# Editing a minibinder against a PGAP1-like protein

The target is a PGAP1-like protein from Methylobacterium.

Target sequence: MDDLILEYRLDDLWGYYEDADFRAAARARLRDALAAAASDTVLIAAHSMGGLIAYDVLRAAEADGTPMPRCDLVTLGAPLGLAELKLKLADEHGDLRVPAALAAWTNLMDRQDIATVGDDLAALYTPNAAGVRVRDVPVINAYRRPDGAENRHKSYGYLRTPEFARVVAGFLDAAA

Starting binder: MVIPLNIKGYDLAAVIIKDPGSSILILKLKPNKINNDDDDEEVQEEFEDFVDQLEEKSDDDFF

Folding the sequences together gives this model.
């Protein structure tokens, strides 16, 4: 079941696990950007497979001692609840803990977005040592293609939600 | 790609990282922030202008 869903829903996700050079390069791009900001406080908004890359980079950094900034994470239509991904993440990282660098993790998902299959992430990812839990926030992704068709997975639809604006406002309040 | 951004008087830097199937936006707060008036609707409106610019520059076929 889980292999077929992964294959049918996210071709790029399949490529991430099948192409080690692509996976290493994608992780390096985010890791290097975060390392350059290691003395800052940042908000990471990660759409779709970007949520997976962010999770992997932050967990790998805590395991090998790489300095990371203090981060708020907002995931947008991320496939982190898929059973096959959970297995792969647990195989690599040992568990499904909220990364230690996170001060907050808000998960925005449209329940009709095919990439966000079913489950709330708070039930699946265990709190980090600081007690940070995933906060699952259902949204409506109202994106329309130029031809008028819906695309509930589109990054721009998530970025335009009032829920996302509240995450940004909260980040600004806490950083002040 | 690094884009300056101002929301409610807060100066931010936006770093955009795109990979197949992935968009990541990193918002970093610049250190000279004085304004602490956070109206969610004003934040949404100003951020939507940023998103419009971003969409105009990108031919993004997300899944």
């Amino acid at each position: 079941m889980d292999d077929l869903i992964l294959e049918y829903r996210l071709d790029d996700l399949w490529g991430y696990y099948e192409d080690a050079d692509f996976r290493a390069a994608a992780r390096a791009r985010l890791r290097d950007a975060l390392a350059a900001a290691a003395s800052d406080t940042v908000l990471i908004a990660a759409h779709s497979m970007g949520g997976l890359i962010a999770y992997d980079v932050l967990r790998a950094a805590e395991a090998d001692g790489t300095p990371m900034p203090r981060c708020d994470l907002v995931t947008l239509g991320a496939p982190l609840g898929l059973a096959e991904l959970k297995l792969k993440l647990a195989d690599e990282h040992g568990d499904l803990r909220v990364p230690a660098a996170l001060a907050a993790w808000t998960n925005l998902m449209d329940r009709q977005d095919i990439a966000t299959v079913g489950d709330d992430l708070a039930a699946l990812y265990t709190p980090n040592a600081a007690g940070v839990r995933v906060r699952d926030v259902p949204v409506i992704n109202a994106y329309r293609r130029p031809d008028g068709a819906e695309n509930r997975h589109k990054s721009y639809g998530y970025l335009r939600t009032p829920e996302f604006a509240r995450v940004v406002a909260g980040f600004l309040d806490a950083a002040a | 790609m690094v884009i300056p951004l101002n929301i409610k008087g807060y100066d931010l830097a936006a770093v955009i990282i795109k990979d197949p199937g992935s968009s990541i936006l990193i918002l970093k707060l610049k250190p000279n922030k004085i304004n602490n008036d956070d109206d969610d609707e004003e934040v949404q409106e100003e951020f939507e202008d940023f998103v419009d610019q971003l969409e105009e520059k990108s031919d993004d076929d997300f899944f």

Every structure and outcome here is a computed prediction, with nothing measured in a lab.

## 1. I17F and S23Q

What is the verdict on binder edits I17F and S23Q, with the starting design as the reference?

Result: Predicted to be detrimental. In the binder's second strand, F17 keeps target R29 but trades L30 for A33. In the third strand, Q23 retains the backbone hydrogen bond with target H47 and adds a bond to S155. Binder D19 loses target A26, so the larger side chains may fit less well. Neither edit is kept.

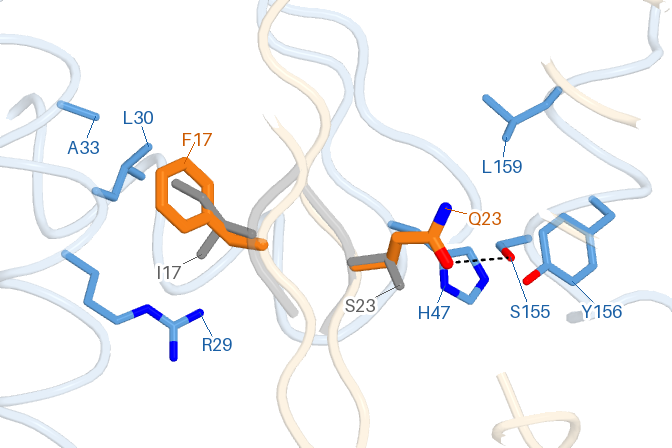
S23Q and I17F near target R29, L30, A33, H47 and S155, with old side chains gray, new ones orange and target residues blue. Only one of the repeated predictions is pictured each time, with dashes for its possible hydrogen bonds; the text counts only contacts that most of the models share.

## 2. L29I and D38I

How do L29I and D38I affect binding?

Result: Favourably, with better binding predicted. Third-strand residue 29 extends its contact from target A175 to F171 and L172. Loop residue D38 sits near the like-charged target D173, whereas I38 lies against A169, L172 and D173. Less repulsion and more nonpolar contact could both help. This variant becomes the reference.

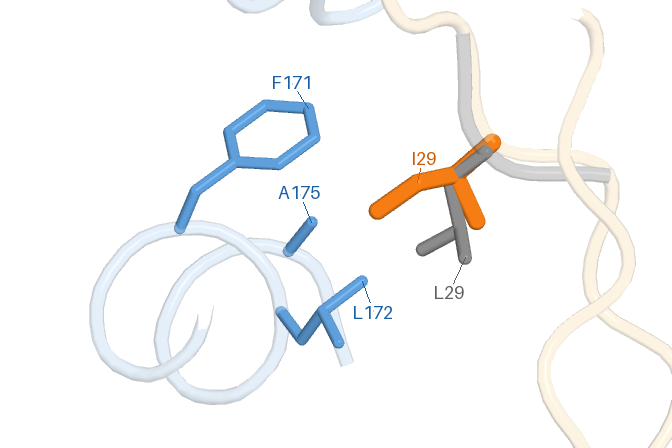
L29I beside target F171, L172 and A175.

## 3. S23G and D40L

If we make S23G and D40L, do we lose affinity?

Result: No, we gain predicted affinity. G23 needs no side chain to keep its backbone bond with target H47. In the binder's helix, L40 touches target R166, as the aspartate does. Binder I29 gains a backbone bond with target T41 and F47 reaches target V168, suggesting better seating overall. Both edits carry forward.

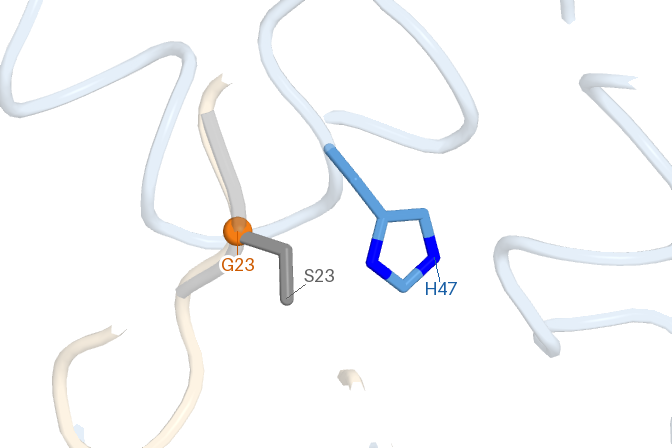
S23G beside target H47.

## 4. F50Y and D52E

Would you expect F50Y and D52E to loosen the binder's hold?

Result: Yes, the modelled hold loosens greatly. In the helix, F50 grazes target L159 and D52 forms a salt bridge with target R160, but neither replacement keeps a lasting contact. Binder E48 gains a bridge to R160, apparently too little to compensate. Even conservative edits can be costly, and the reference stays.

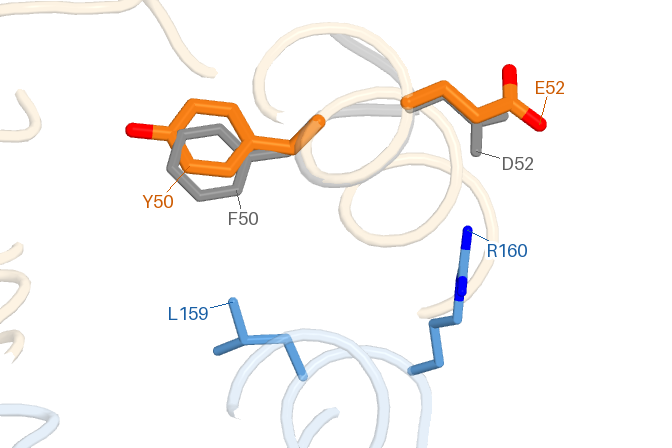
D52E and F50Y near target L159 and R160.

## 5. I24V and D61G

Can the I24V and D61G variant out-bind the reference?

Result: No, it roughly ties in the prediction. The shorter V24, in the third strand, keeps target A46 and G50 but loses L30 and I53. Binder I26 picks up target L34, perhaps offsetting this. Loop residue 61 goes from no stable contact to brushing target K154. The reference stays.

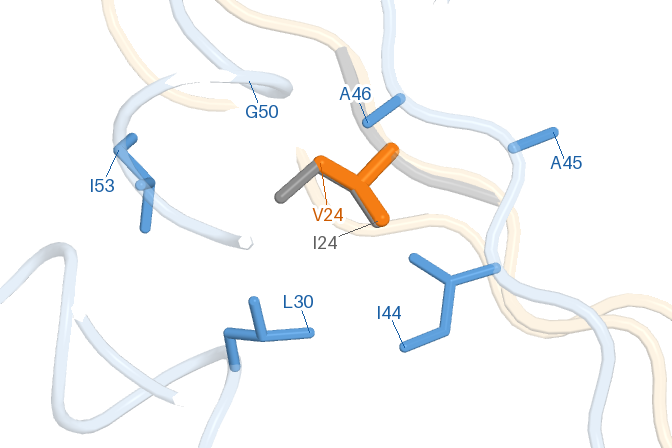
I24V among target L30, A46, G50 and I53.

## 6. F62V and F63Y

Are F62V and F63Y likely to reinforce the interaction?

Result: No, it is predicted to stay much as it is. At the binder's tail, residue 62 leaves target Y156 for L4, I5, Y8 and N151. F63 touches target H47 and S155, while Y63 also meets S48 and H153 and hydrogen-bonds to Y8, D12 and S155. These extra contacts bring no evident benefit, and the edits are dropped.

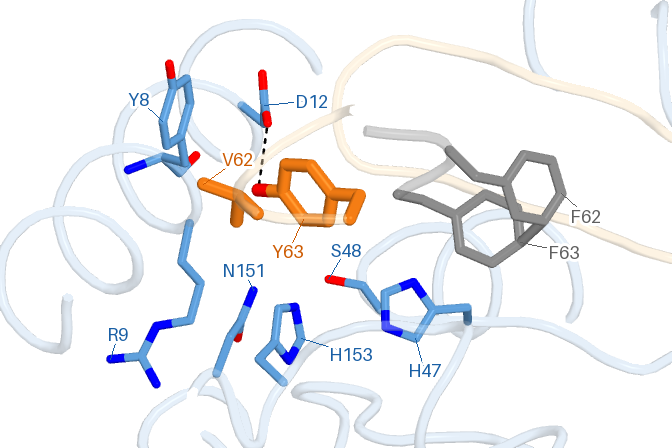
F63Y and F62V near target Y8, D12, H47, S48, N151 and H153.

## 7. D61Q and F63Q

What is the verdict on D61Q and F63Q?

Result: About neutral, as computed. Q61 gains only a faint touch of target Y156, which binder F62 loses. Q63 gives up target H47 and S155 and skims N151 and K154. Since neither adding nor removing tail contacts matters much, the tail probably contributes little. The reference stays.

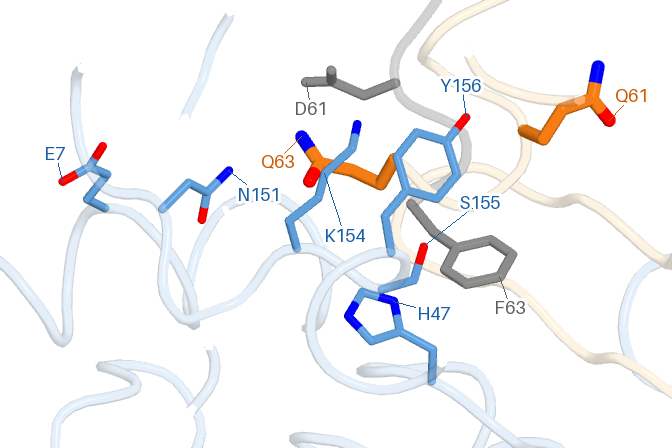
F63Q and D61Q near target H47, N151, K154, S155 and Y156.

## 8. P20I and I29P

What effect do P20I and I29P have on binding?

Result: An unfavourable one, as predicted binding suffers. Loop residue 20 moves from target F22 to A26 and I53, and binder G21 loses its backbone bond with target M49. P29 keeps target F171 but loses the backbone bond with T41. Proline has no amide hydrogen to donate and suits strands poorly, which may contribute. Both edits are dropped.

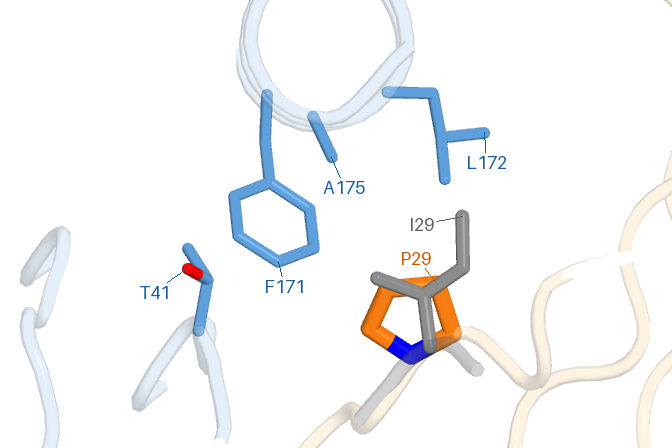
I29P near target T41, F171, L172 and A175.

## 9. V51E and E55I

Do V51E and E55I cost us affinity?

Result: Yes, predicted affinity falls. In the helix, V51 rests against target Y156, L159 and R160, while E51 forms a salt bridge with R160 but loses L159. I55 only grazes target Y156, giving up E55's bonds to Y143 and R160, and binder D52 loses its bridge too. The original placement of nonpolar and acidic groups seems to fit better, and it stays.

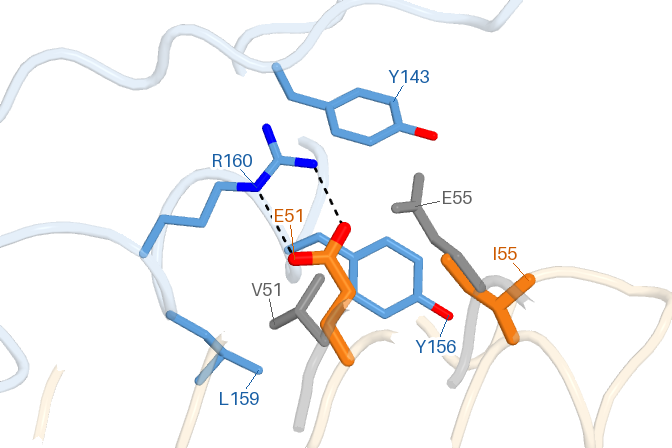
V51E and E55I beside target Y143, Y156, L159 and R160.

## 10. L40F and F47A

Should L40F and F47A loosen the hold?

Result: Yes, it loosens in the model. F40 keeps target R166 and adds A165. Further along the helix, A47 loses the ring's contacts with target F164 and V168, merely brushing L159, and binder Q44 loses its bond to target R160. Uncovering that hydrophobic patch is a plausible cause. The reference stays.

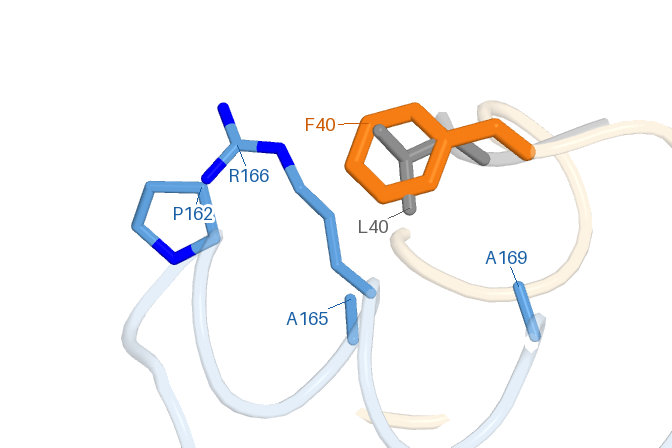
L40F near target P162, A165, R166 and A169.

## 11. V15E and D19Y

Can the V15E and D19Y variant bind better than the reference?

Result: Yes, it is predicted to. In the second strand, residue 15 goes from no lasting contact to grazing target A33. Y19 gives up the aspartate's salt bridge with target R29, but lies against A26, R29 and I53 and hydrogen-bonds to the A26 backbone. Binder K18 gains a bond to target R29, and K30 a bridge to target D40. These gains appear to outweigh bonds lost at binder G21 and S22. This is the new reference.

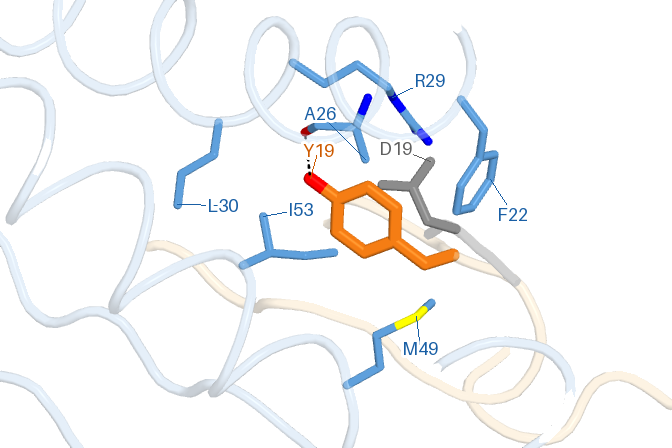
D19Y among target F22, A26, R29, L30 and I53.

## 12. D11L and P20K

Is the interaction likely to be strengthened by D11L and P20K?

Result: No, it is predicted to be undermined. Loop residue 11 has no stable target contact in either form. P20 sits against target D12 and F22, while K20 only skims D12. Further off, binder I29 loses its bond with target T41, and K30 its bridge to target D40. The cause is unclear, and the reference stays.

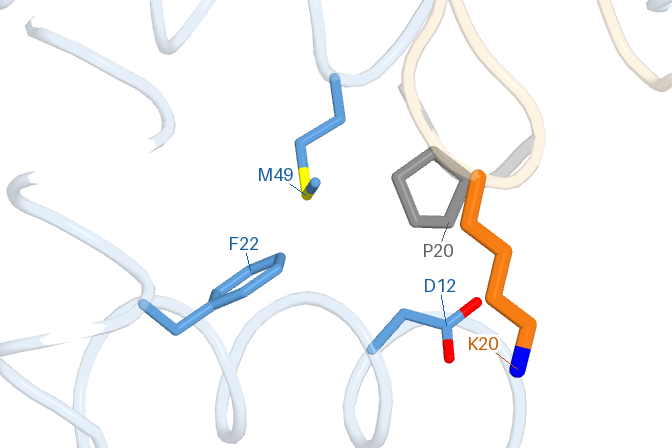
P20K near target D12, F22 and M49.

## 13. Y10F and P20K

What is the verdict on Y10F with P20K?

Result: Roughly neutral in the prediction. Loop residue 10 keeps target L172 without its hydroxyl, and K20 again loses target F22 and only skims D12. Lysine thus seems tolerable here, which casts suspicion on D11L in the previous variant. Neither edit is kept.

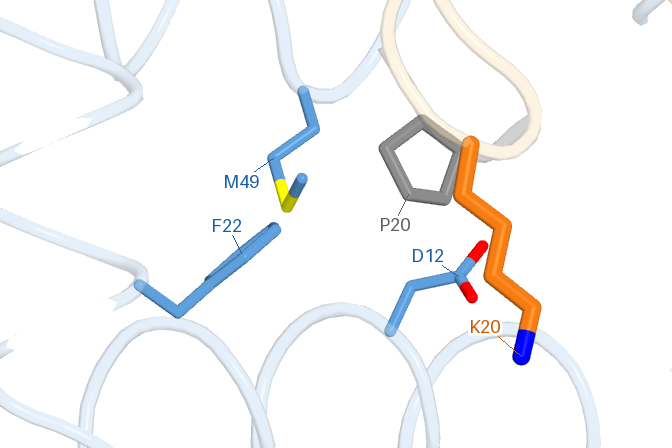
P20K with target D12, F22 and M49.

## 14. D11L and E48N

How would you characterise the effect of D11L and E48N?

Result: Unfavourable, with weaker binding predicted. L11 again stays clear of the target. In the helix, N48 keeps contact with target R160 and adds a hydrogen bond, though it removes a complementary charge. The contacts do not explain the decline. Both variants containing D11L fare worse, but neither isolates it. The reference stays.

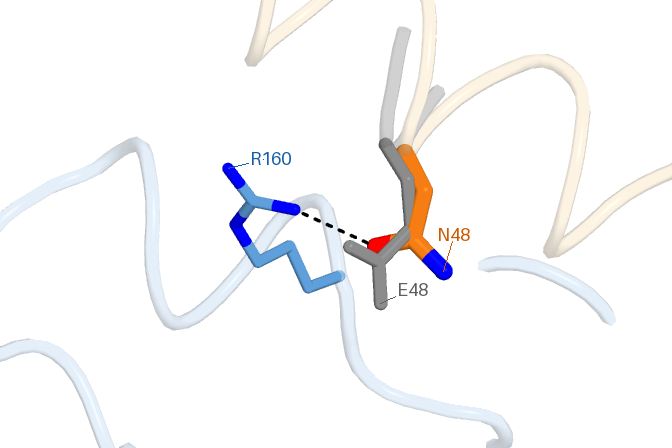
E48N beside target R160.

## 15. Y19R and P20R

If we introduce Y19R and P20R, do we lose affinity?

Result: Yes, predicted affinity falls sharply. R19 loses tyrosine's hydrogen bond and close fit, only grazing target F22, A26 and I53. R20 forms a salt bridge with target D12 but leaves F22, and binder K18 loses its bond to target R29. Positive charge may be unwelcome so near that arginine. Both edits are dropped.

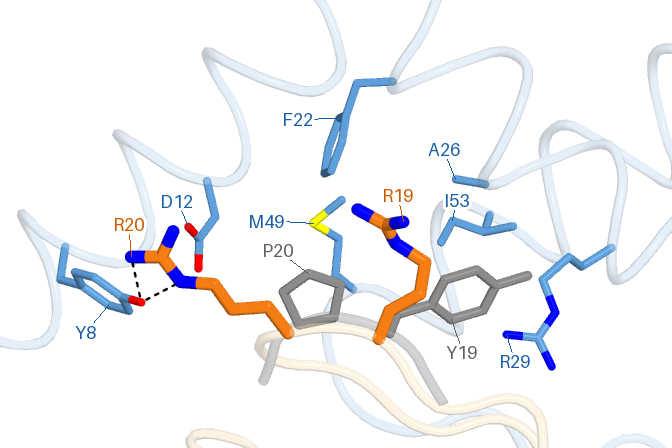
Y19R and P20R near target D12, F22, A26, R29 and I53.

## 16. I24V and K33E

Would you expect I24V and K33E to weaken the hold?

Result: No, the modelled hold is about unchanged. V24 again keeps target A46 and G50 while losing L30, so valine appears sufficient. Loop residue 33 loses a faint touch of target A176, which binder I34 now meets. The reference stays.

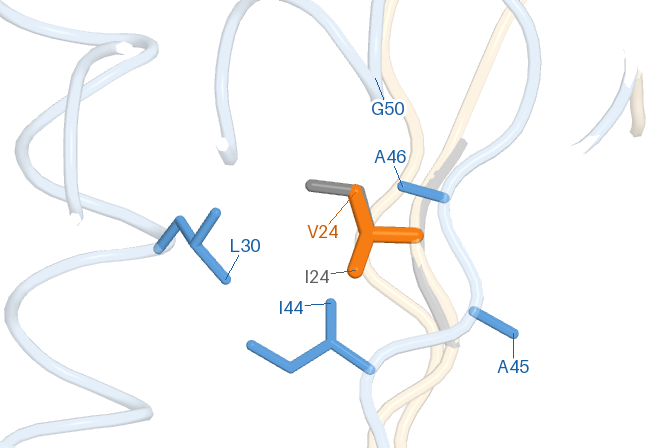
I24V near target L30, A46 and G50.

## 17. Y10Q and L27A

Can the Y10Q and L27A variant outdo the reference?

Result: No, it is predicted to fall far short. Q10 hardly reaches target L172, which both aromatic side chains cover. In the third strand, A27 keeps its backbone bond with target L43 but loses side-chain contact with L43 and V168. Strand pairing probably needs hydrophobic support, though the two losses cannot be separated. The reference stays.

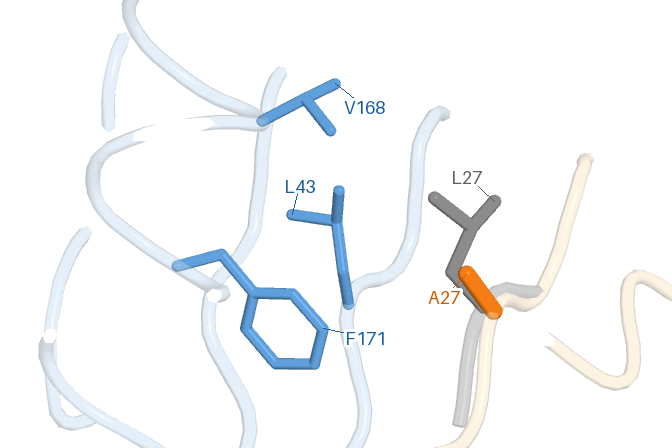
L27A near target L43, V168 and F171.

## 18. Y19L and L25F

Are Y19L and L25F likely to reinforce the interaction?

Result: No, the prediction is that they weaken it. L19 touches target L30 in place of A26, R29 and I53, and loses the hydrogen bond. Third-strand F25 keeps its backbone bond with target A45 and its contact with L159, while also pressing on A45. Binder I7, Y10 and L12 all leave target L172, with L5 arriving instead, suggesting a wider rearrangement. Neither edit is kept.

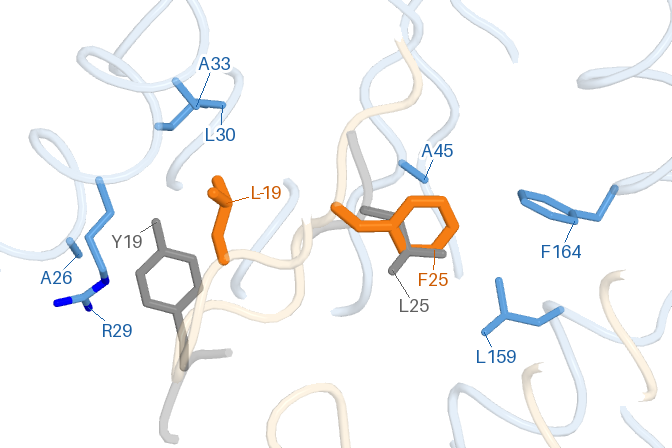
L25F and Y19L near target A26, R29, L30, A45 and L159.

## 19. Q44N and E48K

What is the verdict on Q44N and E48K?

Result: Detrimental, as computed. In the helix, the shorter N44 keeps target A165 and its bond to the R160 backbone, adding a bond to T161 but losing P162. K48 still touches target R160, now with a like charge, so repulsion may contribute. The reference stays.

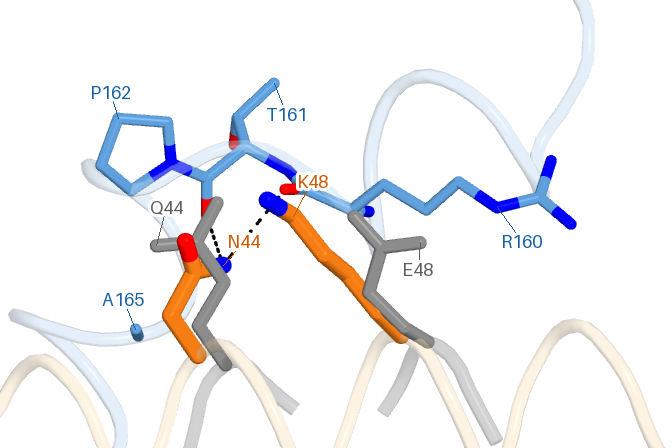
Q44N and E48K near target R160, T161, P162 and A165.

## What this target wants

The best design is variant 11, carrying V15E, D19Y, S23G, L29I, D38I and D40L. Its predicted binding is far better than the starting design's, and its modelled interface is confident.

Final binder: MVIPLNIKGYDLAAEIIKYPGSGILILKIKPNKINNDIDLEEVQEEFEDFVDQLEEKSDDDFF

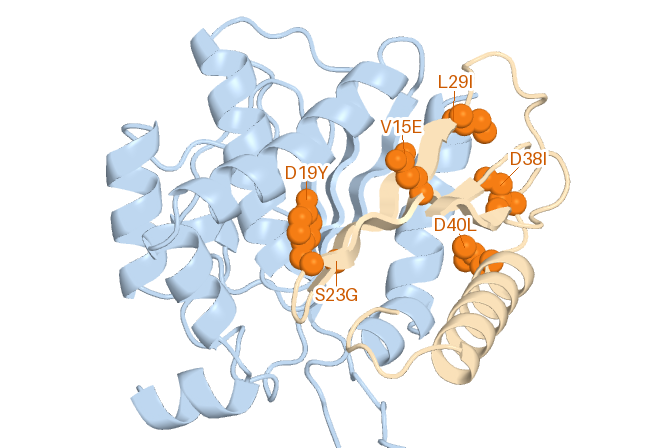
The final complex, with the target pale blue, the binder pale orange and side chains that differ from the start as orange spheres.

Because the edits come in pairs, preferences at single positions are inferences. The predictions favor a strand whose backbone pairs through binder residues 23, 25, 27 and 29 with target H47, A45, L43 and T41. They favor glycine at 23, isoleucine or valine at 24, leucine at 25 and 27, and isoleucine at 29.

Around that strand, they favor binder Y19 against target A26, R29 and I53, and an aromatic residue at 10 with nonpolar I38 over target L172. In the binder's helix, L40 meets target R166, F47 covers target F164 and V168, and V51 meets target L159. Binder Q44 bonds to the backbone of target R160, and acidic residues at 48, 52 and 55 surround that arginine.

The predictions argue against proline in the pairing strand, alanine at the hydrophobic anchors, and like charges beside target R29, R160 or D173. They also advise caution with D11L and with the pair F50Y and D52E, and show little to gain from reworking the tail.